# Nanobody substitutions against a HipA domain protein

The target was a bacterial HipA N-terminal subdomain 1 domain-containing protein.

Target sequence: MKLLEEITTFPEGPRLTLERQYGIGSAEAFYENAVRRPDGIQQALGIDQAELDRLQRTVEGYLAPDFVERCRQPVVRRPRGALSPSDYPLRRKAQASASSP

Starting nanobody, numbered sequentially and not by an antibody scheme: QVQLVETGGGLVQPGGSLRLSCTASGFDISYSDLTWYRQAPGKQRELVAVIRGVDGETNYTDSVRGRFTISRDNTKNMVYLQMNSLKPEDTAVYYCNVFWGESWGQGTQVTVSS

The predicted pose of the binder on its target:
Amino acid sequence: MKLLEEITTFPEGPRLTLERQYGIGSAEAFYENAVRRPDGIQQALGIDQAELDRLQRTVEGYLAPDFVERCRQPVVRRPRGALSPSDYPLRRKAQASASSP
Amino acid sequence: QVQLVETGGGLVQPGGSLRLSCTASGFDISYSDLTWYRQAPGKQRELVAVIRGVDGETNYTDSVRGRFTISRDNTKNMVYLQMNSLKPEDTAVYYCNVFWGESWGQGTQVTVSS
């Protein structure tokens, strides 16, 4: 998983909107939502499809090619895989920054 | 103000069932992956279940697969965890998470008496 905050070429304004108002903080979550629900993302960010395409290209290089291909396929039920802690790691940095001095 | 509130915990006998609810306020969950975590005393918080925002696909840690079911209601901004065939090992505080690494609710205690 690649965090949007780690992609320095991704614009800060759209990133903060995605994170704070929609709970989208990874390149994977952004990319898949942009592919499957483009109108929703356009409305959320106040952008057109051309701008959305640019944002998708910005994150695509950080994504596994296999993941990108799966996003373009119709949703199908698959054989179960084991849920890995690395799919949704606990972020110690964010937990620490939430502590108030 | 962004908040996550877990409810539905309690004391139950082994083999029993509970349904947990998580209410999110202050943001729209419809695009988010929704997760349940649990933390037993003296242990680290562990991922239990996920439901994906984009397609509703679910997955579970092996210890709960077949017994727990995660679901969501985007119109109510809620996520649920149905827990069946409960075991003493399931005793923990359960948390939902709708933000990656931002904040946690207080959780809801689940106690399965041996």

All structures here were computed, so every effect on binding is a prediction and not a measurement.

## CDR1 and the other loops around target Gln21 to Arg37

The first variant changed serine 30 to aspartate in CDR1, valine 54 to alanine in CDR2 and phenylalanine 99 to leucine in CDR3. Ser30 had made a backbone hydrogen bond to target Arg37, Val54 had rested on target Glu32, Asn33 and Arg36, and Phe99 had touched target Gly23.

It ranked better than the starting design and became the current lead. Asp30 kept the hydrogen bond and added a salt bridge to target Arg37, Ala54 retained valine's partners, and Leu99 lay against target Met1. Binder Trp100 left target Leu3 and Arg91 and hydrogen-bonded to the backbone of target Gly23. The new charge pair plausibly helped, though no substitution was tested alone.

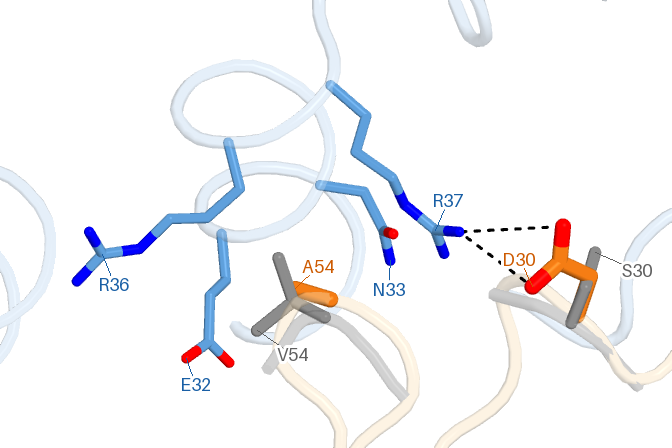
Valine 54 to alanine and serine 30 to aspartate, with old side chains in gray, new ones in orange, and target Glu32, Asn33, Arg36 and Arg37 in blue. Dashes in these pictures mark polar contacts in a single prediction; the text goes by what most predictions agree on, which may be fewer bonds.

Next came phenylalanine 27 to tryptophan, glycine 53 to aspartate and tryptophan 100 to leucine. Phe27 had lain along target Gln21 to Gly23, and the Gly53 backbone had bonded to target Arg37. Trp100 had covered target Met1, Glu19 and Gly23 to Gly25.

This variant ranked far worse, and the model could not place it reliably. Leucine lacks tryptophan's broad ring and side-chain hydrogen bond donor, but crowding at position 27 or 53 could also have been responsible.

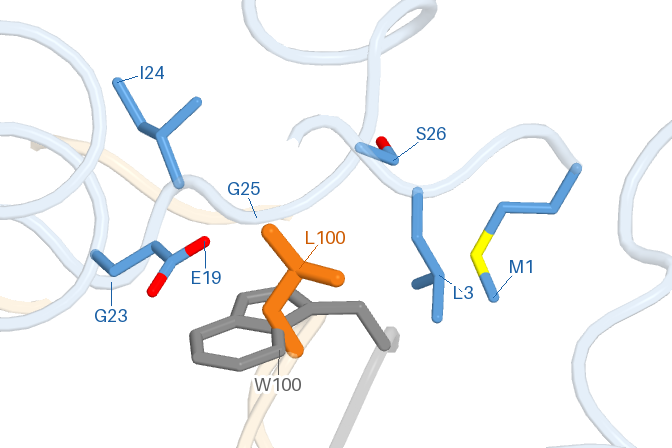
Tryptophan 100 to leucine, overlaid on the earlier pose, near target Met1, Glu19 and Gly23 to Ser26.

Aspartate 28 to threonine was tried alone. Asp28 had shared a backbone-to-backbone hydrogen bond with target Gln21 and touched target Tyr22.

The result was expected to be a stronger binder and became the current lead. Thr28 kept the backbone bond but lost the tyrosine contact, so the contacts did not explain the gain. Removing a charge that had no partner may have helped.

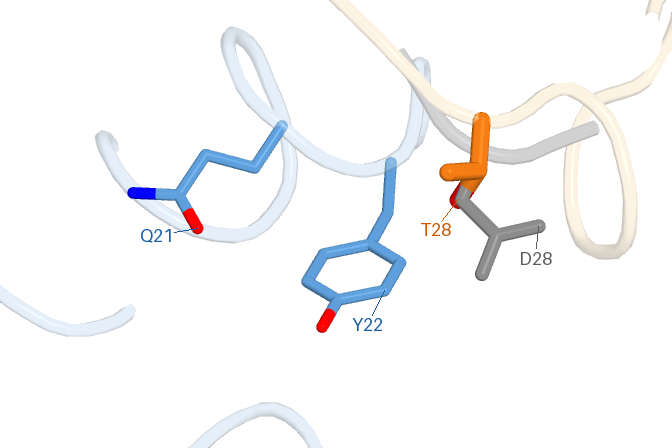
Aspartate 28 to threonine beside target Gln21 and Tyr22.

Phenylalanine 27 to tryptophan was then paired with aspartate 33 to serine. Phe27 had touched target Gln21 and Gly23, while Asp33 had leaned on target Tyr88 and hydrogen-bonded to it.

By the model, the pair was far less likely to bind, and no dependable pose emerged. Both variants carrying Trp27 had now fared badly, suggesting that the larger ring fitted poorly, although neither isolated it.

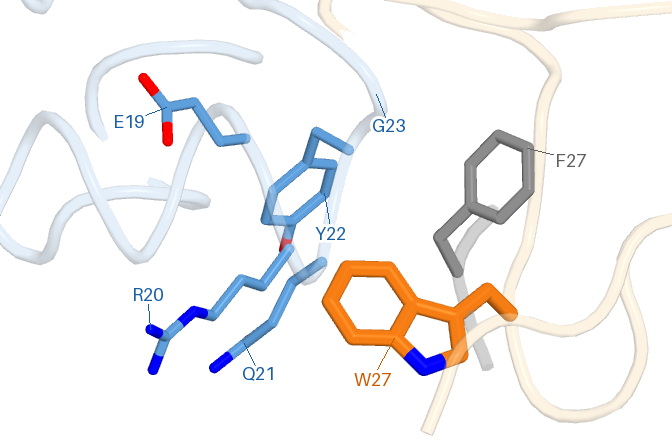
Phenylalanine 27 to tryptophan, overlaid on the earlier pose, along target Glu19 to Gly23.

Another CDR1 variant changed only serine 32 to valine. The serine had hydrogen-bonded to the backbone of target Tyr22 and sat against target Gly23.

It ranked far worse, with no settled position on the target. Valine removed the hydroxyl and added a branch close to the target's main chain, where there was probably too little room for it.

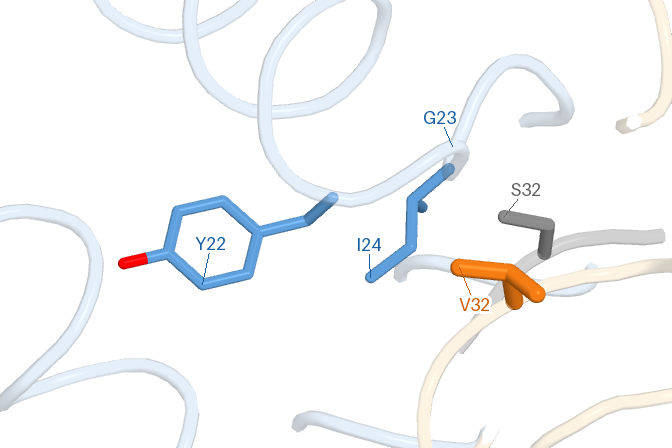
Serine 32 to valine beside target Tyr22, Gly23 and Ile24.

Alanine 54 to arginine was combined with glutamate 102 to aspartate. Ala54 had touched target Glu32 and Asn33, whereas Glu102 in CDR3 had no consistent partner.

A much weaker binder was predicted, and its placement was uncertain. Arginine might seem to suit the nearby target glutamate, but its length and the neighboring target Arg36 and Arg37 could have worked against it.

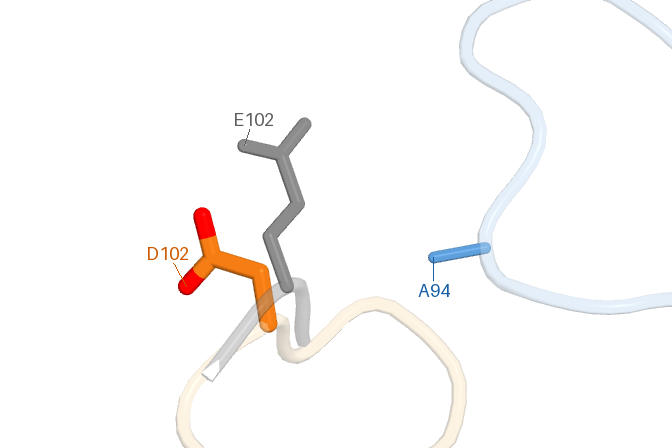
Glutamate 102 to aspartate, overlaid on the earlier pose, near target Ala94.

Aspartate 30 to glutamate lengthened an acidic CDR1 side chain. In this model of the current lead, Asp30 had held target Arg37 through a backbone hydrogen bond.

The variant ranked about the same and was not carried forward. Glu30 kept that bond, lay against the arginine and formed a salt bridge with it. Aspartate had shown the same bridge earlier, so either acid appeared able to serve.

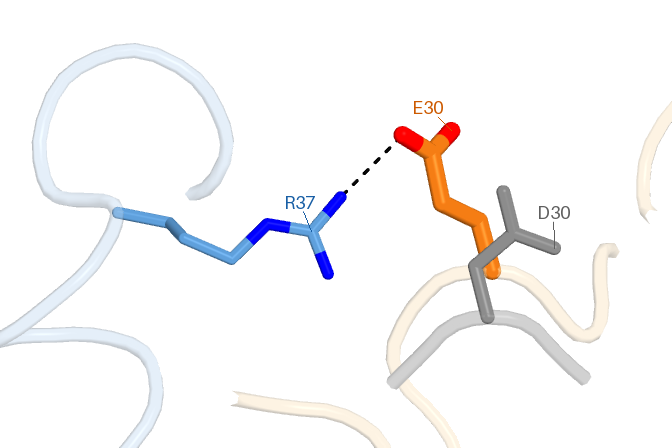
Aspartate 30 to glutamate beside target Arg37.

## The target Gln21 edge and the Gly81 to Arg91 loop

One variant combined threonine 28 to isoleucine, leucine 99 to tryptophan and glycine 101 to alanine. Thr28 had made the backbone bond with target Gln21, Leu99 had touched target Met1 and Tyr88, and Gly101 had no lasting contact.

It ranked far worse, and the nanobody shifted on the target. Ile28 kept the backbone bond and reached target Tyr22, but Trp99 and Ala101 only grazed target Arg91. Target Tyr88 lost contact with binder Arg52 and gained it with binder Thr35. Added bulk in CDR3 may have displaced the binder.

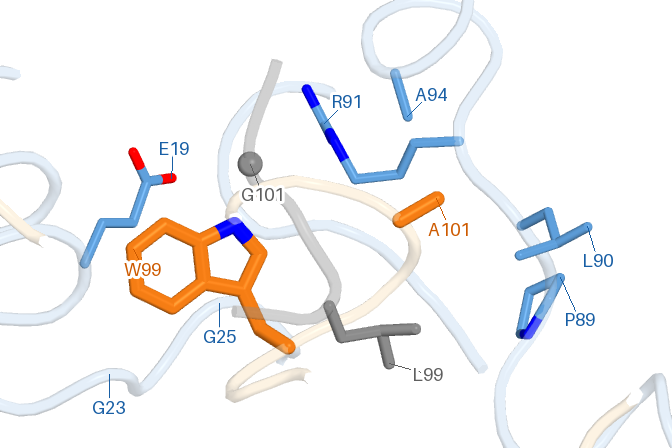
Leucine 99 to tryptophan and glycine 101 to alanine, with target Glu19, Gly23, Gly25 and Pro89 to Arg91.

Phenylalanine 27 to valine, threonine 28 to asparagine and asparagine 59 to phenylalanine followed. Phe27 had rested on target Gln21 and Gly23, Thr28 had bonded to the target Gln21 backbone, and Asn59 in CDR2 had just brushed target Leu83.

The model made this variant much less likely to bind. Val27 and Asn28 both met target Gln21 and Tyr22, and Phe59 settled on target Leu83. Binder Glu57 gained a salt bridge to target Arg78, and Trp100 a backbone bond to target Arg91. However, binder Leu99 traded target Met1 and Tyr88 for Gly23, and binder Arg52 also left that tyrosine. Those losses may have outweighed the gains, but the contacts gave no clear explanation.

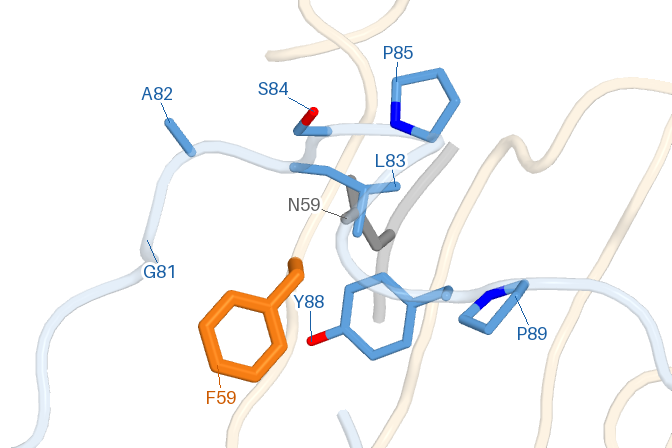
Asparagine 59 to phenylalanine near target Gly81 to Pro85, Tyr88 and Pro89.

## Around target Glu32, Asn33 and Tyr88

Aspartate 33 to valine, arginine 52 to valine and threonine 58 to leucine were made together. Asp33 had hydrogen-bonded to target Tyr88. Arg52 in CDR2 had formed a salt bridge with target Glu32 while lying on target Leu83 and Tyr88, and Thr58 had only skimmed target Gly81 to Leu83.

The combination ranked far worse and yielded no trustworthy complex. Valines could supply neither the salt bridge nor the side-chain hydrogen bond, which probably contributed.

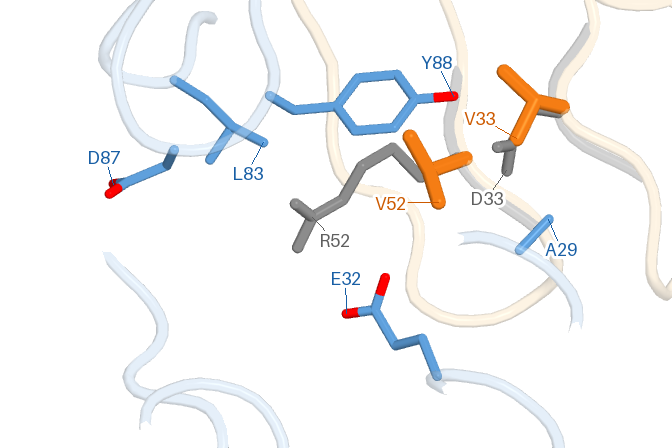
Arginine 52 to valine and aspartate 33 to valine, overlaid on the earlier pose, near target Glu32, Leu83 and Tyr88.

A CDR2 variant carried arginine 52 to leucine, alanine 54 to glutamate and asparagine 59 to methionine. Arg52 had paired with target Glu32, Ala54 had touched target Glu32 and Asn33, and Asn59 had scarcely reached target Leu83.

It was expected to be a far weaker binder, with no reliable pose. Removing a positive charge beside target Glu32 while adding a negative one could have turned attraction into repulsion.

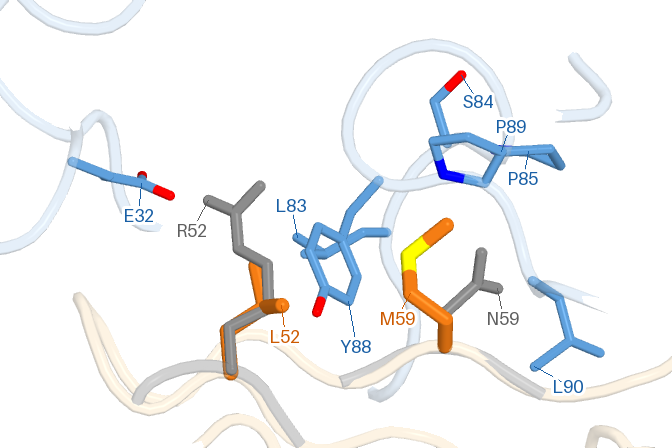
Arginine 52 to leucine and asparagine 59 to methionine, overlaid on the earlier pose, near target Glu32, Leu83 and Tyr88.

Arginine 52 to lysine was tested by itself, replacing the side chain that had bridged to target Glu32 and rested on target Leu83 and Tyr88.

This one ranked better and became the current lead. Lys52 kept the salt bridge without the other two contacts. Binder Glu57 gained a salt bridge with target Arg78, although binder Asp33 came near the like-charged target Glu32. Taken with the valine and leucine variants, this suggested that positive charge mattered more at position 52 than nonpolar contact.

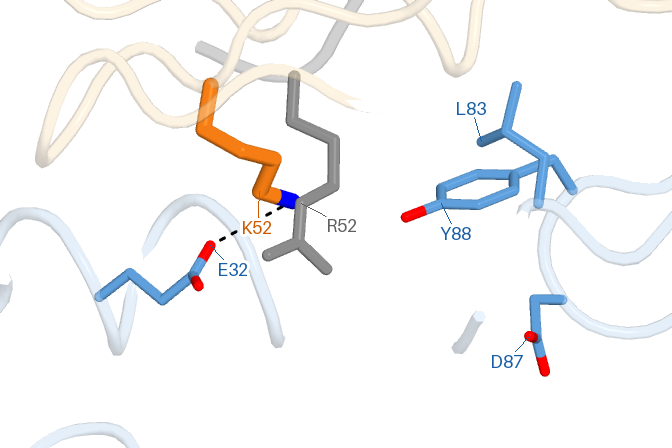
Arginine 52 to lysine with target Glu32, Leu83, Asp87 and Tyr88.

The next substitutions were tyrosine 31 to valine, valine 98 to glutamine and leucine 99 to asparagine. Tyr31 had nestled among target Tyr22, Ile24, Asn33, Arg37, Gly40 and Ile41, with a backbone hydrogen bond to that asparagine. Val98 had lightly touched target Gly23, and Leu99 had met target Met1 and Tyr88.

Binding became far less likely by the model, which found no convincing placement. Valine probably could not fill the space of the tyrosine ring, though the two polar CDR3 residues may have shared the blame.

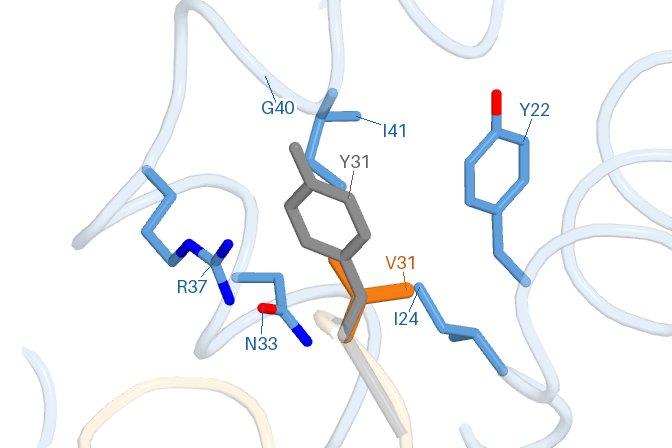
Tyrosine 31 to valine, overlaid on the earlier pose, among target Tyr22, Ile24, Asn33, Arg37, Gly40 and Ile41.

Aspartate 33 to glutamine came with aspartate 55 to alanine and asparagine 59 to glutamine. Asp33 had sat near target Glu32, and Asp55 had touched target Val75. Asn59 had bonded to the backbone of target Gly81 and leaned on target Leu83.

The variant ranked far worse, and its pose was unresolved. Any relief of charge repulsion was apparently outweighed, perhaps because the longer Gln59 could not preserve the backbone bond.

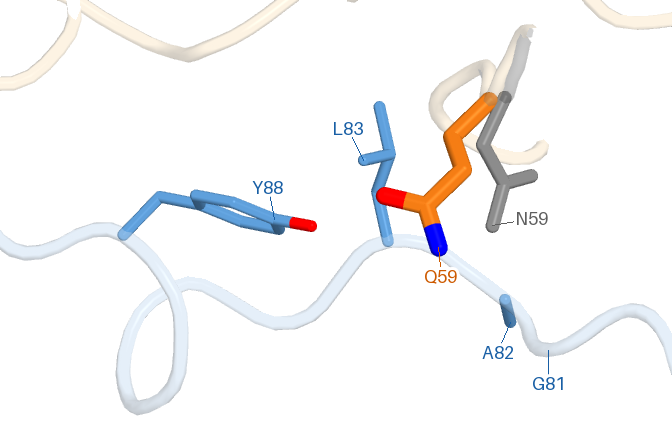
Asparagine 59 to glutamine, overlaid on the earlier pose, near target Gly81 to Leu83 and Tyr88.

## Contacts at target Gly23 and Arg91

Serine 32 to alanine was paired with glutamate 102 to aspartate. Ser32 had bonded to the target Tyr22 backbone. Glu102, in the current lead, had formed a salt bridge with target Arg91, touched target Lys93 and lain near the like-charged target Glu5.

The pair was expected to be a stronger binder and became the current lead. Ala32 fitted against target Gly23, while Asp102 touched target Arg91 without the salt bridge or the close approach to target Glu5. The serine hydroxyl thus seemed dispensable, pointing to size as valine's problem. Either a snug methyl group or reduced repulsion could have explained the gain.

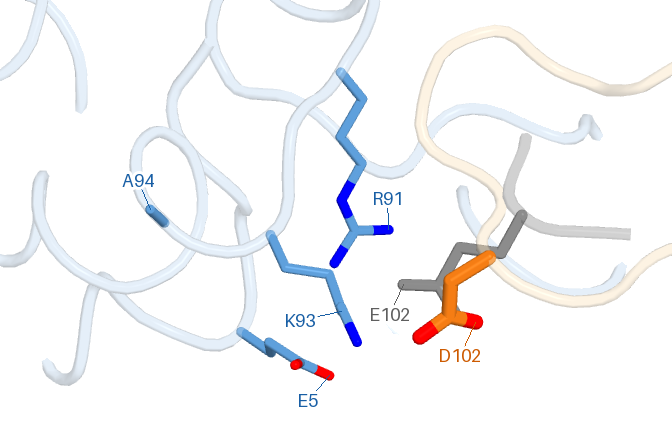
Glutamate 102 to aspartate with target Glu5, Arg91, Lys93 and Ala94.

## The CDR2 tip against target Glu32 to Arg37

Alanine 54 to glycine removed a methyl group that had rested on target Glu32, Asn33 and Arg36.

It ranked worse. Gly54 made only glancing contact with target Arg37, the backbone bonds from binder Asp30 and Gly53 to that arginine disappeared, and Tyr31 lost target Ile41. The methyl probably both filled space and steadied the loop, supporting neighboring contacts.

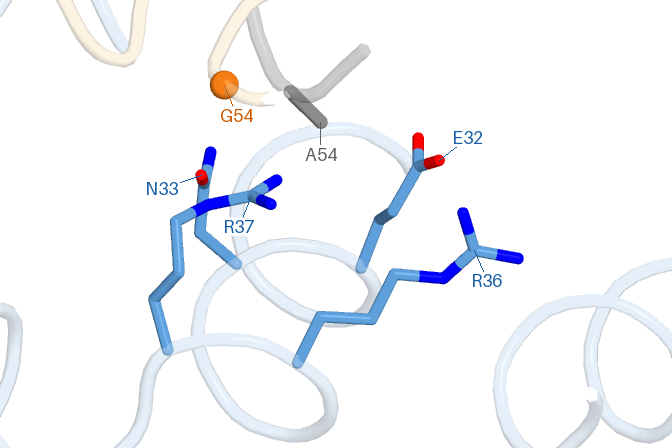
Alanine 54 to glycine beside target Glu32, Asn33, Arg36 and Arg37.

Glycine 53 to glutamate altered the adjacent residue, whose backbone had hydrogen-bonded to target Arg37.

A far weaker binder was predicted, with no clear binding mode. Although an acid could in principle pair with the arginine, this turn probably needed glycine's small size or its unusual backbone angles.

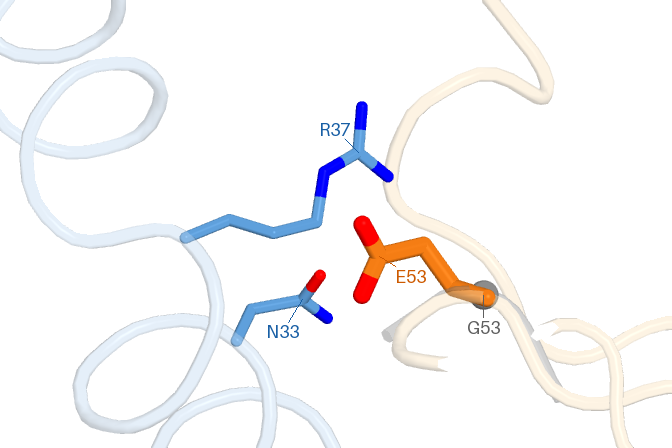
Glycine 53 to glutamate, overlaid on the earlier pose, near target Asn33 and Arg37.

Aspartate 30 to serine and leucine 99 to phenylalanine restored two starting residues, alongside alanine 54 to arginine. Asp30 had held target Arg37 by a backbone bond and a salt bridge. Ala54 had touched target Glu32, Asn33 and Arg36, and Leu99 had only brushed target Met1 and Arg91.

The variant ranked far worse and could not be positioned with confidence. Ser30 and Phe99 had been compatible with the starting pose, so suspicion fell on Arg54, which had appeared in a similar result before but was never tested alone.

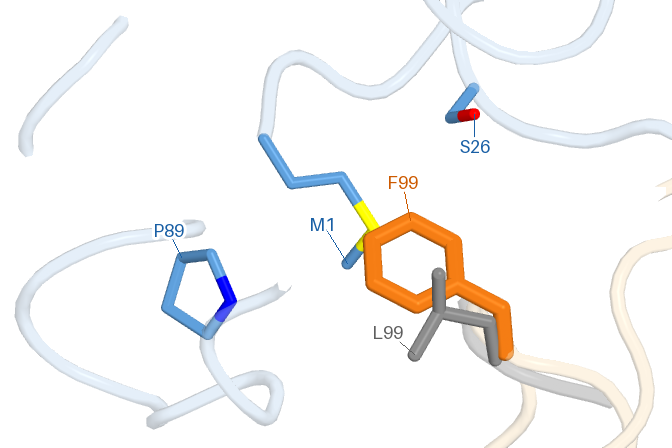
Leucine 99 to phenylalanine, overlaid on the earlier pose, near target Met1, Ser26 and Pro89.

## The whole interface

The best design carried Thr28, Asp30, Ala32, Lys52, Ala54, Leu99 and Asp102. It ranked far better than the starting nanobody, and its interface was predicted with confidence.

Final sequence: QVQLVETGGGLVQPGGSLRLSCTASGFTIDYADLTWYRQAPGKQRELVAVIKGADGETNYTDSVRGRFTISRDNTKNMVYLQMNSLKPEDTAVYYCNVLWGDSWGQGTQVTVSS

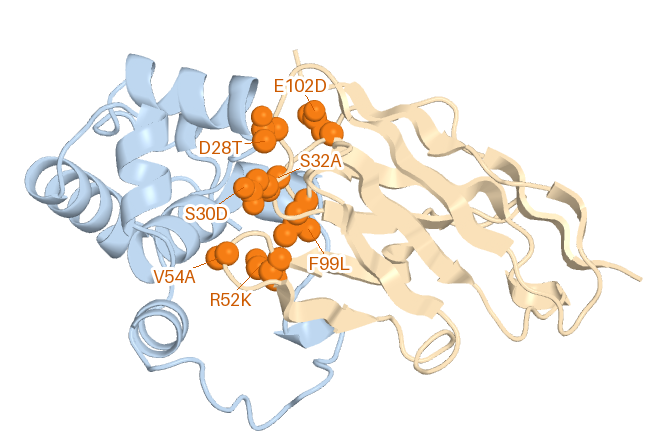
The final complex, with the target in pale blue, the binder in pale orange and side chains that differ from the start as orange spheres.

The predictions favored a binder built around two large aromatic side chains: Tyr31 between target Tyr22, Ile24 and the Asn33 to Ile41 stretch, and Trp100 across target Met1, Glu19 and Gly23 to Gly25. Binder Phe27 and the Thr28 backbone held the edge at target Gln21, while Asn59 met target Leu83. Every variant replacing binder Phe27, Tyr31, Asn59 or Trp100 ranked far worse, though always with other substitutions present.

The preferred charges were a positive residue at binder position 52, ideally lysine, facing target Glu32, and either acid at position 30 facing target Arg37. Where the chains came close, the predictions favored small binder residues: alanine or serine at 32, glycine at 53, and alanine over glycine at 54.

The clearest things to avoid were a branched side chain at binder position 32 and glutamate at 53. Combined substitutions also argued against long charged residues at 54, nonpolar residues at 52, tryptophan at 99 and replacing Asp33, despite its nearness to target Glu32.